The starting design is a 126-residue nanobody modelled on a mostly helical surface of a LysR family transcriptional regulator from Enterobacteriaceae. The structures and binding effects described here, however plausible, are computed rather than measured.

Target: MSAQDRQTLSLPSLRNLQAFIAVANALSIHQAAEQLNVTPSAVSHQIASLESWMGKKLFIRSGKGVQLTPTGEKYLREVSAAMSAIGRATDQIVKEKDNAVLRVHSSPTFGSSCL

Starting design: QVQLVESGGGLVQAGGSLRLSCAVSGRTFSIYATGWFRQAPGKEREFVAGILWYFGYTYVADSAKGRFTISRDNAKNSVYLQMDSLKPEDTALYYCAAIRAPRSLKGLRPERVDYWGQGTQVTVSS

Folding the sequences together gives this model.
């Protein structure tokens, strides 16, 4: 382990987190793939990569399809909360009124929604 | 603390289309997902379609798949249900709903909903 590894935040890839949330929403690899505009194989690989990186199973496959594990349910809550907080912080900065005249022409503001 | 106001209901012939709108206001930062439920006379309120507020991923109930599309306009803080190929069985009072707690939208029950709109009537004549 290099000194540079210790300076880097230990975060999963954003792509894998997006795949996780999409699969958790529909409990379906195929529906998640449709919404992400990728193949079901790509979504399966993204989930497997995330689980391997964490050393934990987030989903199980059963006769009833895809389901979240208890760890997966907890992770969904934590990841959703974190990404919502980032979205809110970003939205607050974007919504701040700019008094510079030229910026008015180019800045659609996000409403009161959280991003 | 969150207000939901539906519009766009009405009377339409079978095979026709309607677009429902839900204006969302108040403390929207606490919302995880929004969507639509419906209640026909003598029936329980049932999930129709939902969209994750932040992430934009959707889920549509089997009875509406291929016919209904849910979308969100971030600039207007609004959620839309486009209903195509309407059938008499789609006749119901349609409610906008909002959910705070992160969860799957598949199999979403009314008891998980934190905020409801007043409802807008959709009537599909044969």
């Amino acid at each position: 382990m290099s000194a540079q590894d210790r300076q880097t935040l230990s975060l999963p890839s954003l792509r894998n987190l997006q795949a996780f949330i999409a699969v958790a929403n529909a409990l379906s690899i195929h529906q998640a793939a449709e919404q992400l505009n990728v193949t079901p194989s790509a979504v399966s690989h993204q989930i497997a990569s995330l689980e391997s990186w964490m050393g934990k199973k987030l989903f199980i496959r059963s006769g009833k399809g895809v389901q979240l594990t208890p760890t997966g349910e907890k992770y969904l809550r934590e990841v959703s909360a974190a990404m919502s907080a980032i979205g809110r912080a970003t939205d607050q900065i974007v919504k701040e009124k700019d008094n510079a005249v030229l910026r008015v022409h180019s800045s659609p503001t996000f409403g009161s929604s959280c991003l | 603390q969150v207000q939901l106001v539906e519009s766009g209901g009405g009377l339409v012939q079978a095979g026709g289309s309607l677009r429902l709108s839900c204006a969302v206001s108040g403390r929207t930062f606490s919302i995880y997902a929004t969507g639509w439920f419906r209640q026909a006379p003598g029936k329980e309120r049932e999930f129709v379609a939902g969209i994750l507020w932040y992430f934009g991923y959707t889920y549509v109930a089997d009875s509406a798949k291929g016919r209904f599309t849910i979308s969100r306009d971030n600039a207007k803080n609004s959620v839309y249900l486009q209903m195509d190929s309407l059938k008499p069985e789609d006749t119901a009072l349609y409610y906008c709903a909002a959910i705070r707690a992160p969860r799957s939208l598949k199999g979403l029950r009314p008891e998980r909903v934190d905020y409801w709109g007043q409802g807008t009537q959709v009537t599909v004549s044969s």

Residues are numbered sequentially along each chain, not by an antibody scheme. The binder's CDR2 lies across target Ile21, Asn25 and Gln35 and reaches Met83. CDR3 spans target Asn25, Leu27 and Arg77, while CDR1 touches Ser80 and Arg88. Edits are always to the binder, and each mutant is compared with the reference, the best design so far.

Ala101Asp/Arg103Lys alters CDR3, where Ala101 has no steady contact and Arg103 grazes target Leu76. Predicted binding worsens sharply. No reliable pose emerges, which such sparse contacts do not explain.

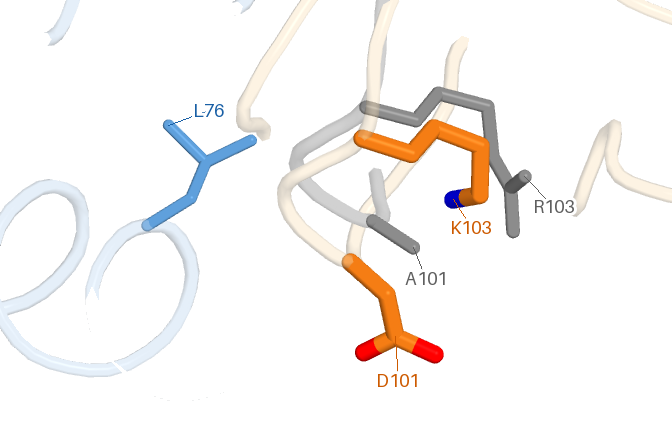
Ala101Asp/Arg103Lys near target Leu76, with old side chains gray, new ones orange and target residues blue. Here and below, any dashes link polar atoms that lie close in one sampled model; the text counts only contacts that most of the models share.

Tyr57Trp/Pro102Tyr enlarges two residues. In CDR2, Tyr57 hydrogen-bonds to the target's Gln18 backbone and rests against Ile21, Ala22, Gln35 and Leu36; in CDR3, Pro102 meets target Arg77 and Ser80. The modelled interaction is greatly weakened. The binder cannot be placed with confidence, perhaps because the larger rings crowd the helices.

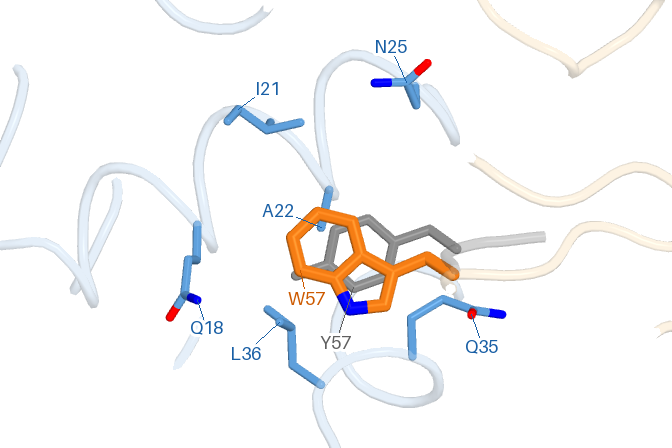
Tyr57Trp among target Gln18, Ile21, Ala22 and Leu36.

Phe29Asp/Ser104Ala replaces a CDR1 ring lying against target Arg88 and a CDR3 serine that touches target Leu27 and hydrogen-bonds to the Ala24 and Asn25 backbone. The predicted change in binding is an increase, and this mutant becomes the reference. Asp29 only brushes Arg88, though their charges are complementary, and Ala104 retains Leu27. Binder Leu105 and Lys106 gain backbone hydrogen bonds to target Asn25 and Tyr59 reaches target Gln31, while Tyr57 loses its Gln18 bond. Removing the hydroxyl may let CDR3 settle closer, but neither edit is tested alone.

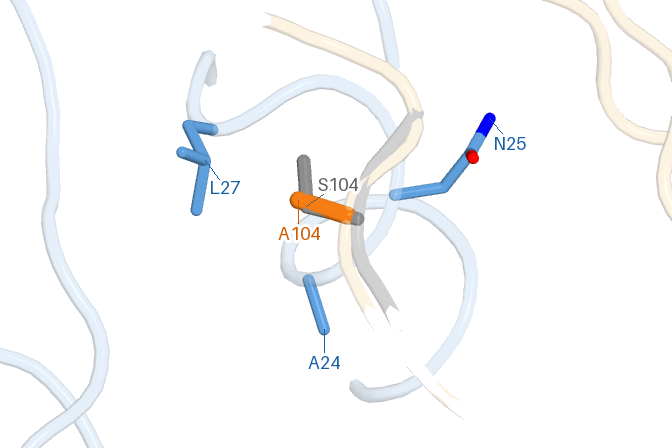
Ser104Ala beside target Ala24, Asn25 and Leu27.

Asp29Phe/Pro102Gly restores the ring near target Arg88 and removes a proline now seated on target Leu76, Arg77 and Ser80. Binding is predicted to worsen. Phe29 regains Arg88, but Gly102 scarcely reaches the helix and binder Leu105 loses a bond to target Asn25. Glycine may leave CDR3 too flexible.

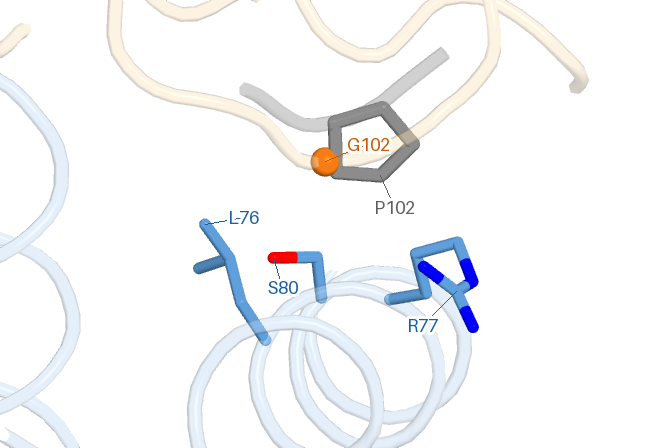
Pro102Gly facing target Leu76, Arg77 and Ser80.

Tyr59Gly/Lys106Ser shortens a CDR2 tyrosine covering target Ala26 and Gln31, and a CDR3 lysine that touches target Ala26 and Leu27 and bonds backbone to backbone with Asn25. The computed interaction is much weaker. Gly59 only skims Asn25 and Ser106 keeps just Leu27, so uncovering Ala26 and losing the backbone bond are plausible costs.

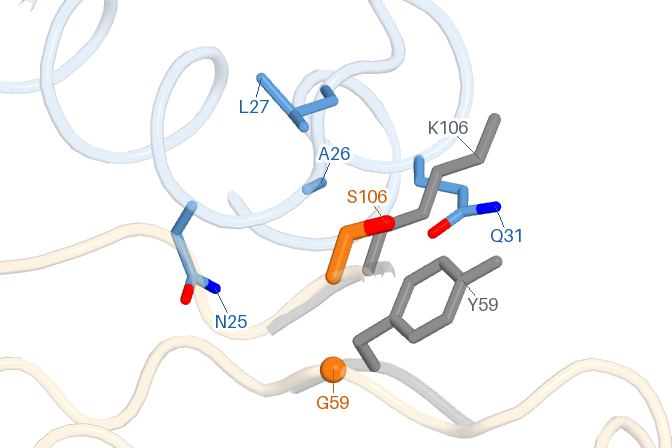
Tyr59Gly/Lys106Ser around target Asn25, Ala26, Leu27 and Gln31.

Tyr59Asp/Pro102Ile changes the same tyrosine and the proline on target Leu76, Arg77 and Ser80. The prediction is a large decrease in binding. No dependable pose is found; aspartate probably cannot replace the aromatic surface, and isoleucine lacks proline's backbone constraint.

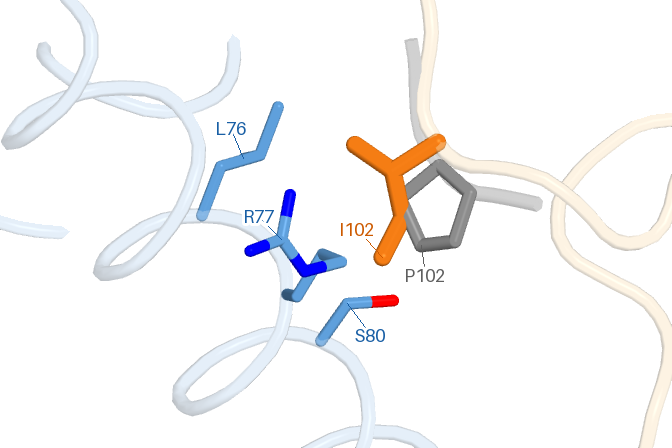
Pro102Ile by target Leu76, Arg77 and Ser80.

Tyr57Trp/Leu105Asp alters the ring on target Ile21, Ala22 and Leu36, and the CDR3 leucine that holds target Asn25 through packing and backbone hydrogen bonds. Expected binding falls steeply. The pose shifts: Trp57 keeps those partners and adds Gln35, but Asp105 merely grazes Leu27, and binder Thr58 loses bonds to target Asn25 and Gln35. Disruption around Asn25 likely outweighs the added packing.

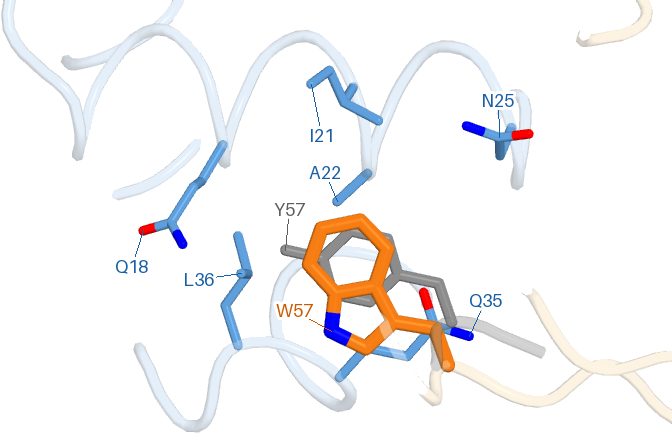
Tyr57Trp among target Ile21, Ala22, Gln35 and Leu36.

Leu52Gln/Tyr57Arg puts polar side chains in CDR2, where Leu52 leans on target Asn25 and Tyr57 covers target Ile21, Ala22 and Leu36. The modelled interaction is greatly weakened. No convincing pose remains, and the nonpolar patch under Tyr57 is probably a poor place for a charge.

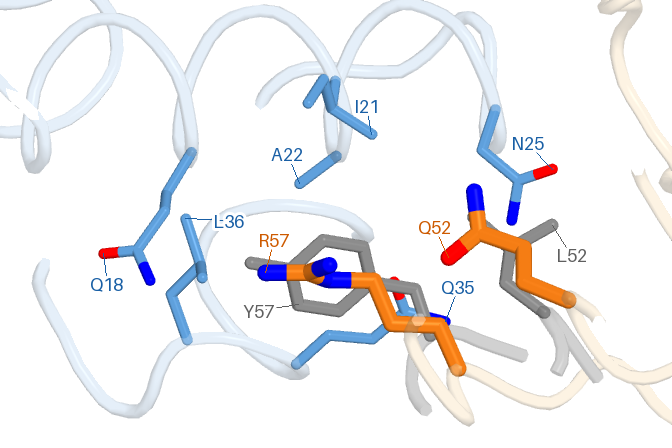
Leu52Gln/Tyr57Arg near target Ile21, Ala22, Asn25 and Leu36.

Leu52Pro/Thr58Arg changes that leucine and the CDR2 threonine, whose backbone bonds to target Asn25 and Gln35, with a further bond to Gln35. The computed change in binding is a decrease. Pro52 makes no lasting contact and Arg58 keeps only the backbone bond to Gln35, suggesting a looser grip on Asn25.

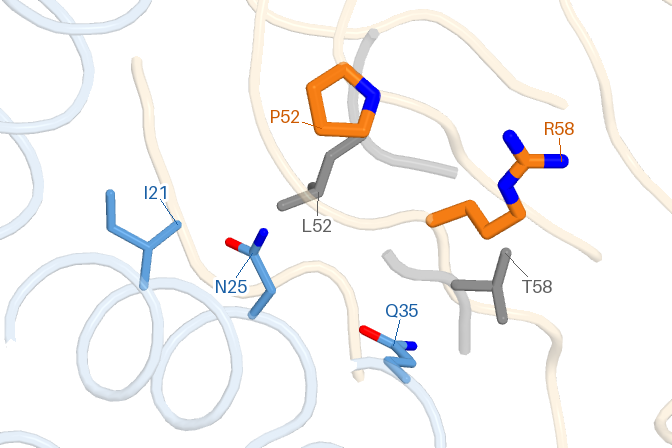
Leu52Pro/Thr58Arg near target Ile21, Asn25 and Gln35.

Tyr59Lys/Leu105Gly removes the ring on target Ala26 and Gln31 and the leucine side chain against target Asn25. Predicted binding worsens markedly. The model yields no trustworthy pose, possibly because both CDR2 and CDR3 lose support around Asn25.

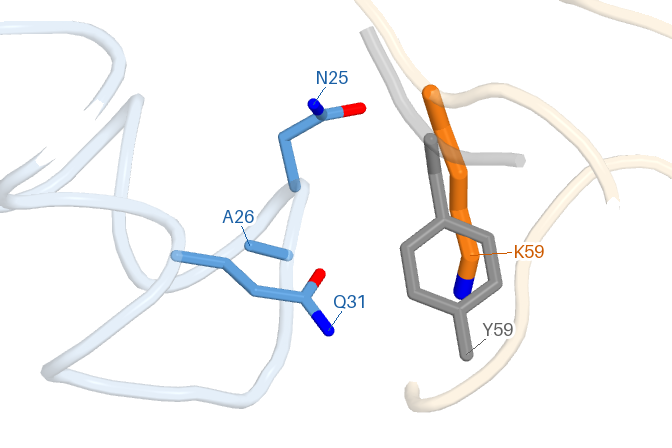
Tyr59Lys beside target Asn25, Ala26 and Gln31.

Tyr54Gln/Ala104Pro replaces a CDR2 tyrosine now lying on target Ser84 and Arg88, and the alanine on target Leu27. The interaction is predicted to strengthen, and both edits pass into the new reference. Gln54 keeps only Ser84, whereas Pro104 fits against Ala24, Leu27 and Leu68. Proline plausibly fills this nonpolar patch and stiffens CDR3, although the glutamine may also contribute.

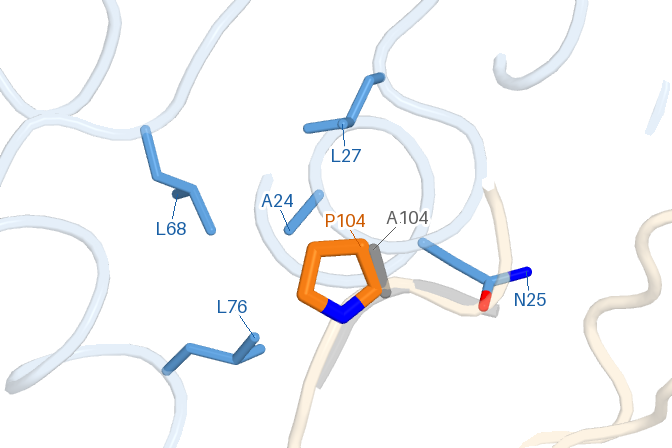
Ala104Pro against target Ala24, Leu27 and Leu68.

Phe55Asp/Leu105Tyr exchanges the CDR2 ring bridging target Ile21, Ser80 and Met83, and the leucine on target Asn25. The expected change is a large loss of binding. No confident placement results. A carboxylate would be poorly solvated between isoleucine and methionine, and tyrosine may not fit the leucine's space.

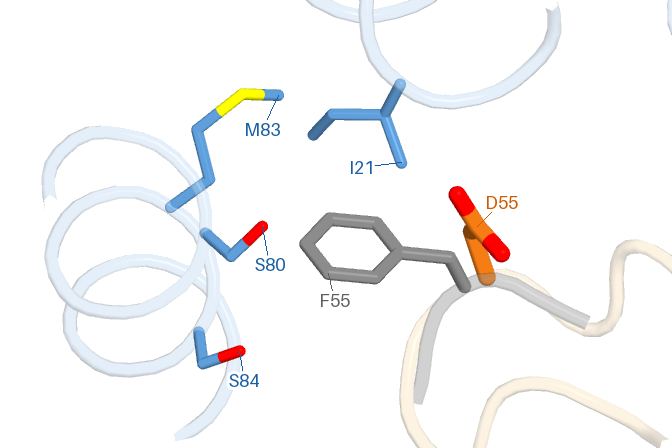
Phe55Asp, laid onto the reference pose, near target Ile21, Ser80 and Met83.

Gln54Tyr/Thr58His returns tyrosine to the position touching target Ser84 and replaces the threonine bonded to target Asn25 and Gln35. Modelled binding worsens sharply. Tyr54 adds Gly87 and Arg88, and His58 holds Gln35 but releases Asn25. Binder Pro102 and Pro104 also lose target Leu76 and Ala24, respectively, so the added contacts may come at the expense of central ones.

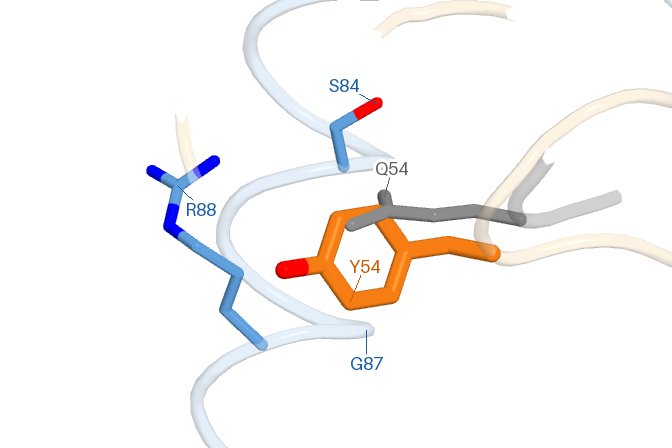
Gln54Tyr along target Ser84, Gly87 and Arg88.

Tyr32Lys/Pro102Gly alters the CDR1 tyrosine on target Ser80 and the proline on target Leu76, Arg77 and Ser80. The predicted interaction is far weaker. Lys32 extends to Ala81 and Ser84, but Gly102 again makes only glancing contact. Binder Phe55 loses target Ser80 and Thr58 its bond to target Asn25, suggesting that the disturbance spreads into CDR2.

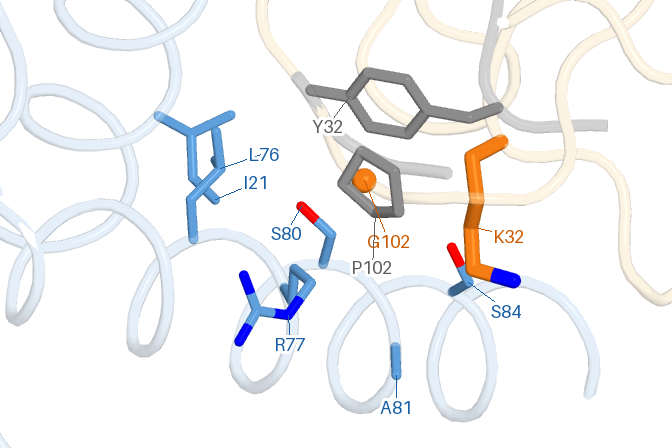
Tyr32Lys/Pro102Gly along target Leu76, Arg77, Ser80, Ala81 and Ser84.

Thr58Ser/Pro102Glu trims the threonine bonded to target Asn25 and Gln35 and puts an acid at the proline on target Leu76, Arg77 and Ser80. The computed change in binding is a decrease. Ser58 keeps Gln35 but not Asn25, Glu102 loses Leu76, and binder Tyr32 leaves target Ser80. Any attraction to Arg77 apparently fails to compensate.

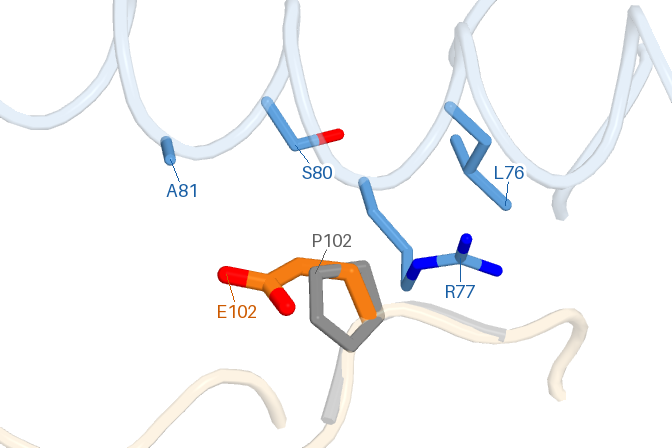
Thr58Ser's partner edit, Pro102Glu, facing target Leu76, Arg77 and Ser80.

The best design overall is the reference established by Tyr54Gln/Ala104Pro. It differs from the start by Phe29Asp/Tyr54Gln/Ser104Pro, has a confidently modelled interface and is predicted to bind far better.

Final design: QVQLVESGGGLVQAGGSLRLSCAVSGRTDSIYATGWFRQAPGKEREFVAGILWQFGYTYVADSAKGRFTISRDNAKNSVYLQMDSLKPEDTALYYCAAIRAPRPLKGLRPERVDYWGQGTQVTVSS

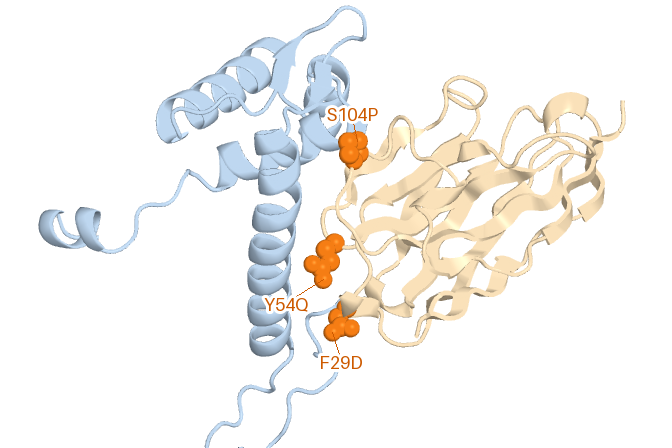
The final complex, with the target pale blue, the binder pale orange and side chains that differ from the start as orange spheres.

The predictions favor a binder that surrounds target Asn25, with backbone hydrogen bonds from Thr58, Leu105 and Lys106 and nonpolar packing from Leu52 and Leu105. Threonine suits binder position 58, where it also bonds to target Gln35; arginine, histidine and serine all lose the link to Asn25. Aromatic binder residues are favored around this center: Phe55 on target Ile21 and Met83, Tyr57 on Ile21, Ala22 and Leu36, Tyr59 on Ala26 and Gln31, and Tyr32 on Ser80. In CDR3, compact, rigid prolines suit position 102, against target Leu76, Arg77 and Ser80, and position 104, against target Ala24, Leu27 and Leu68. Binder positions 29 and 54, near target Arg88, accept polar side chains.

Because every edit came in a pair, these individual preferences remain inferences. The predictions disfavor charges on the nonpolar patches, glycine in place of packing side chains, larger rings at binder positions 57, 102 and 105, and extra peripheral contacts that come with a weaker hold on target Asn25.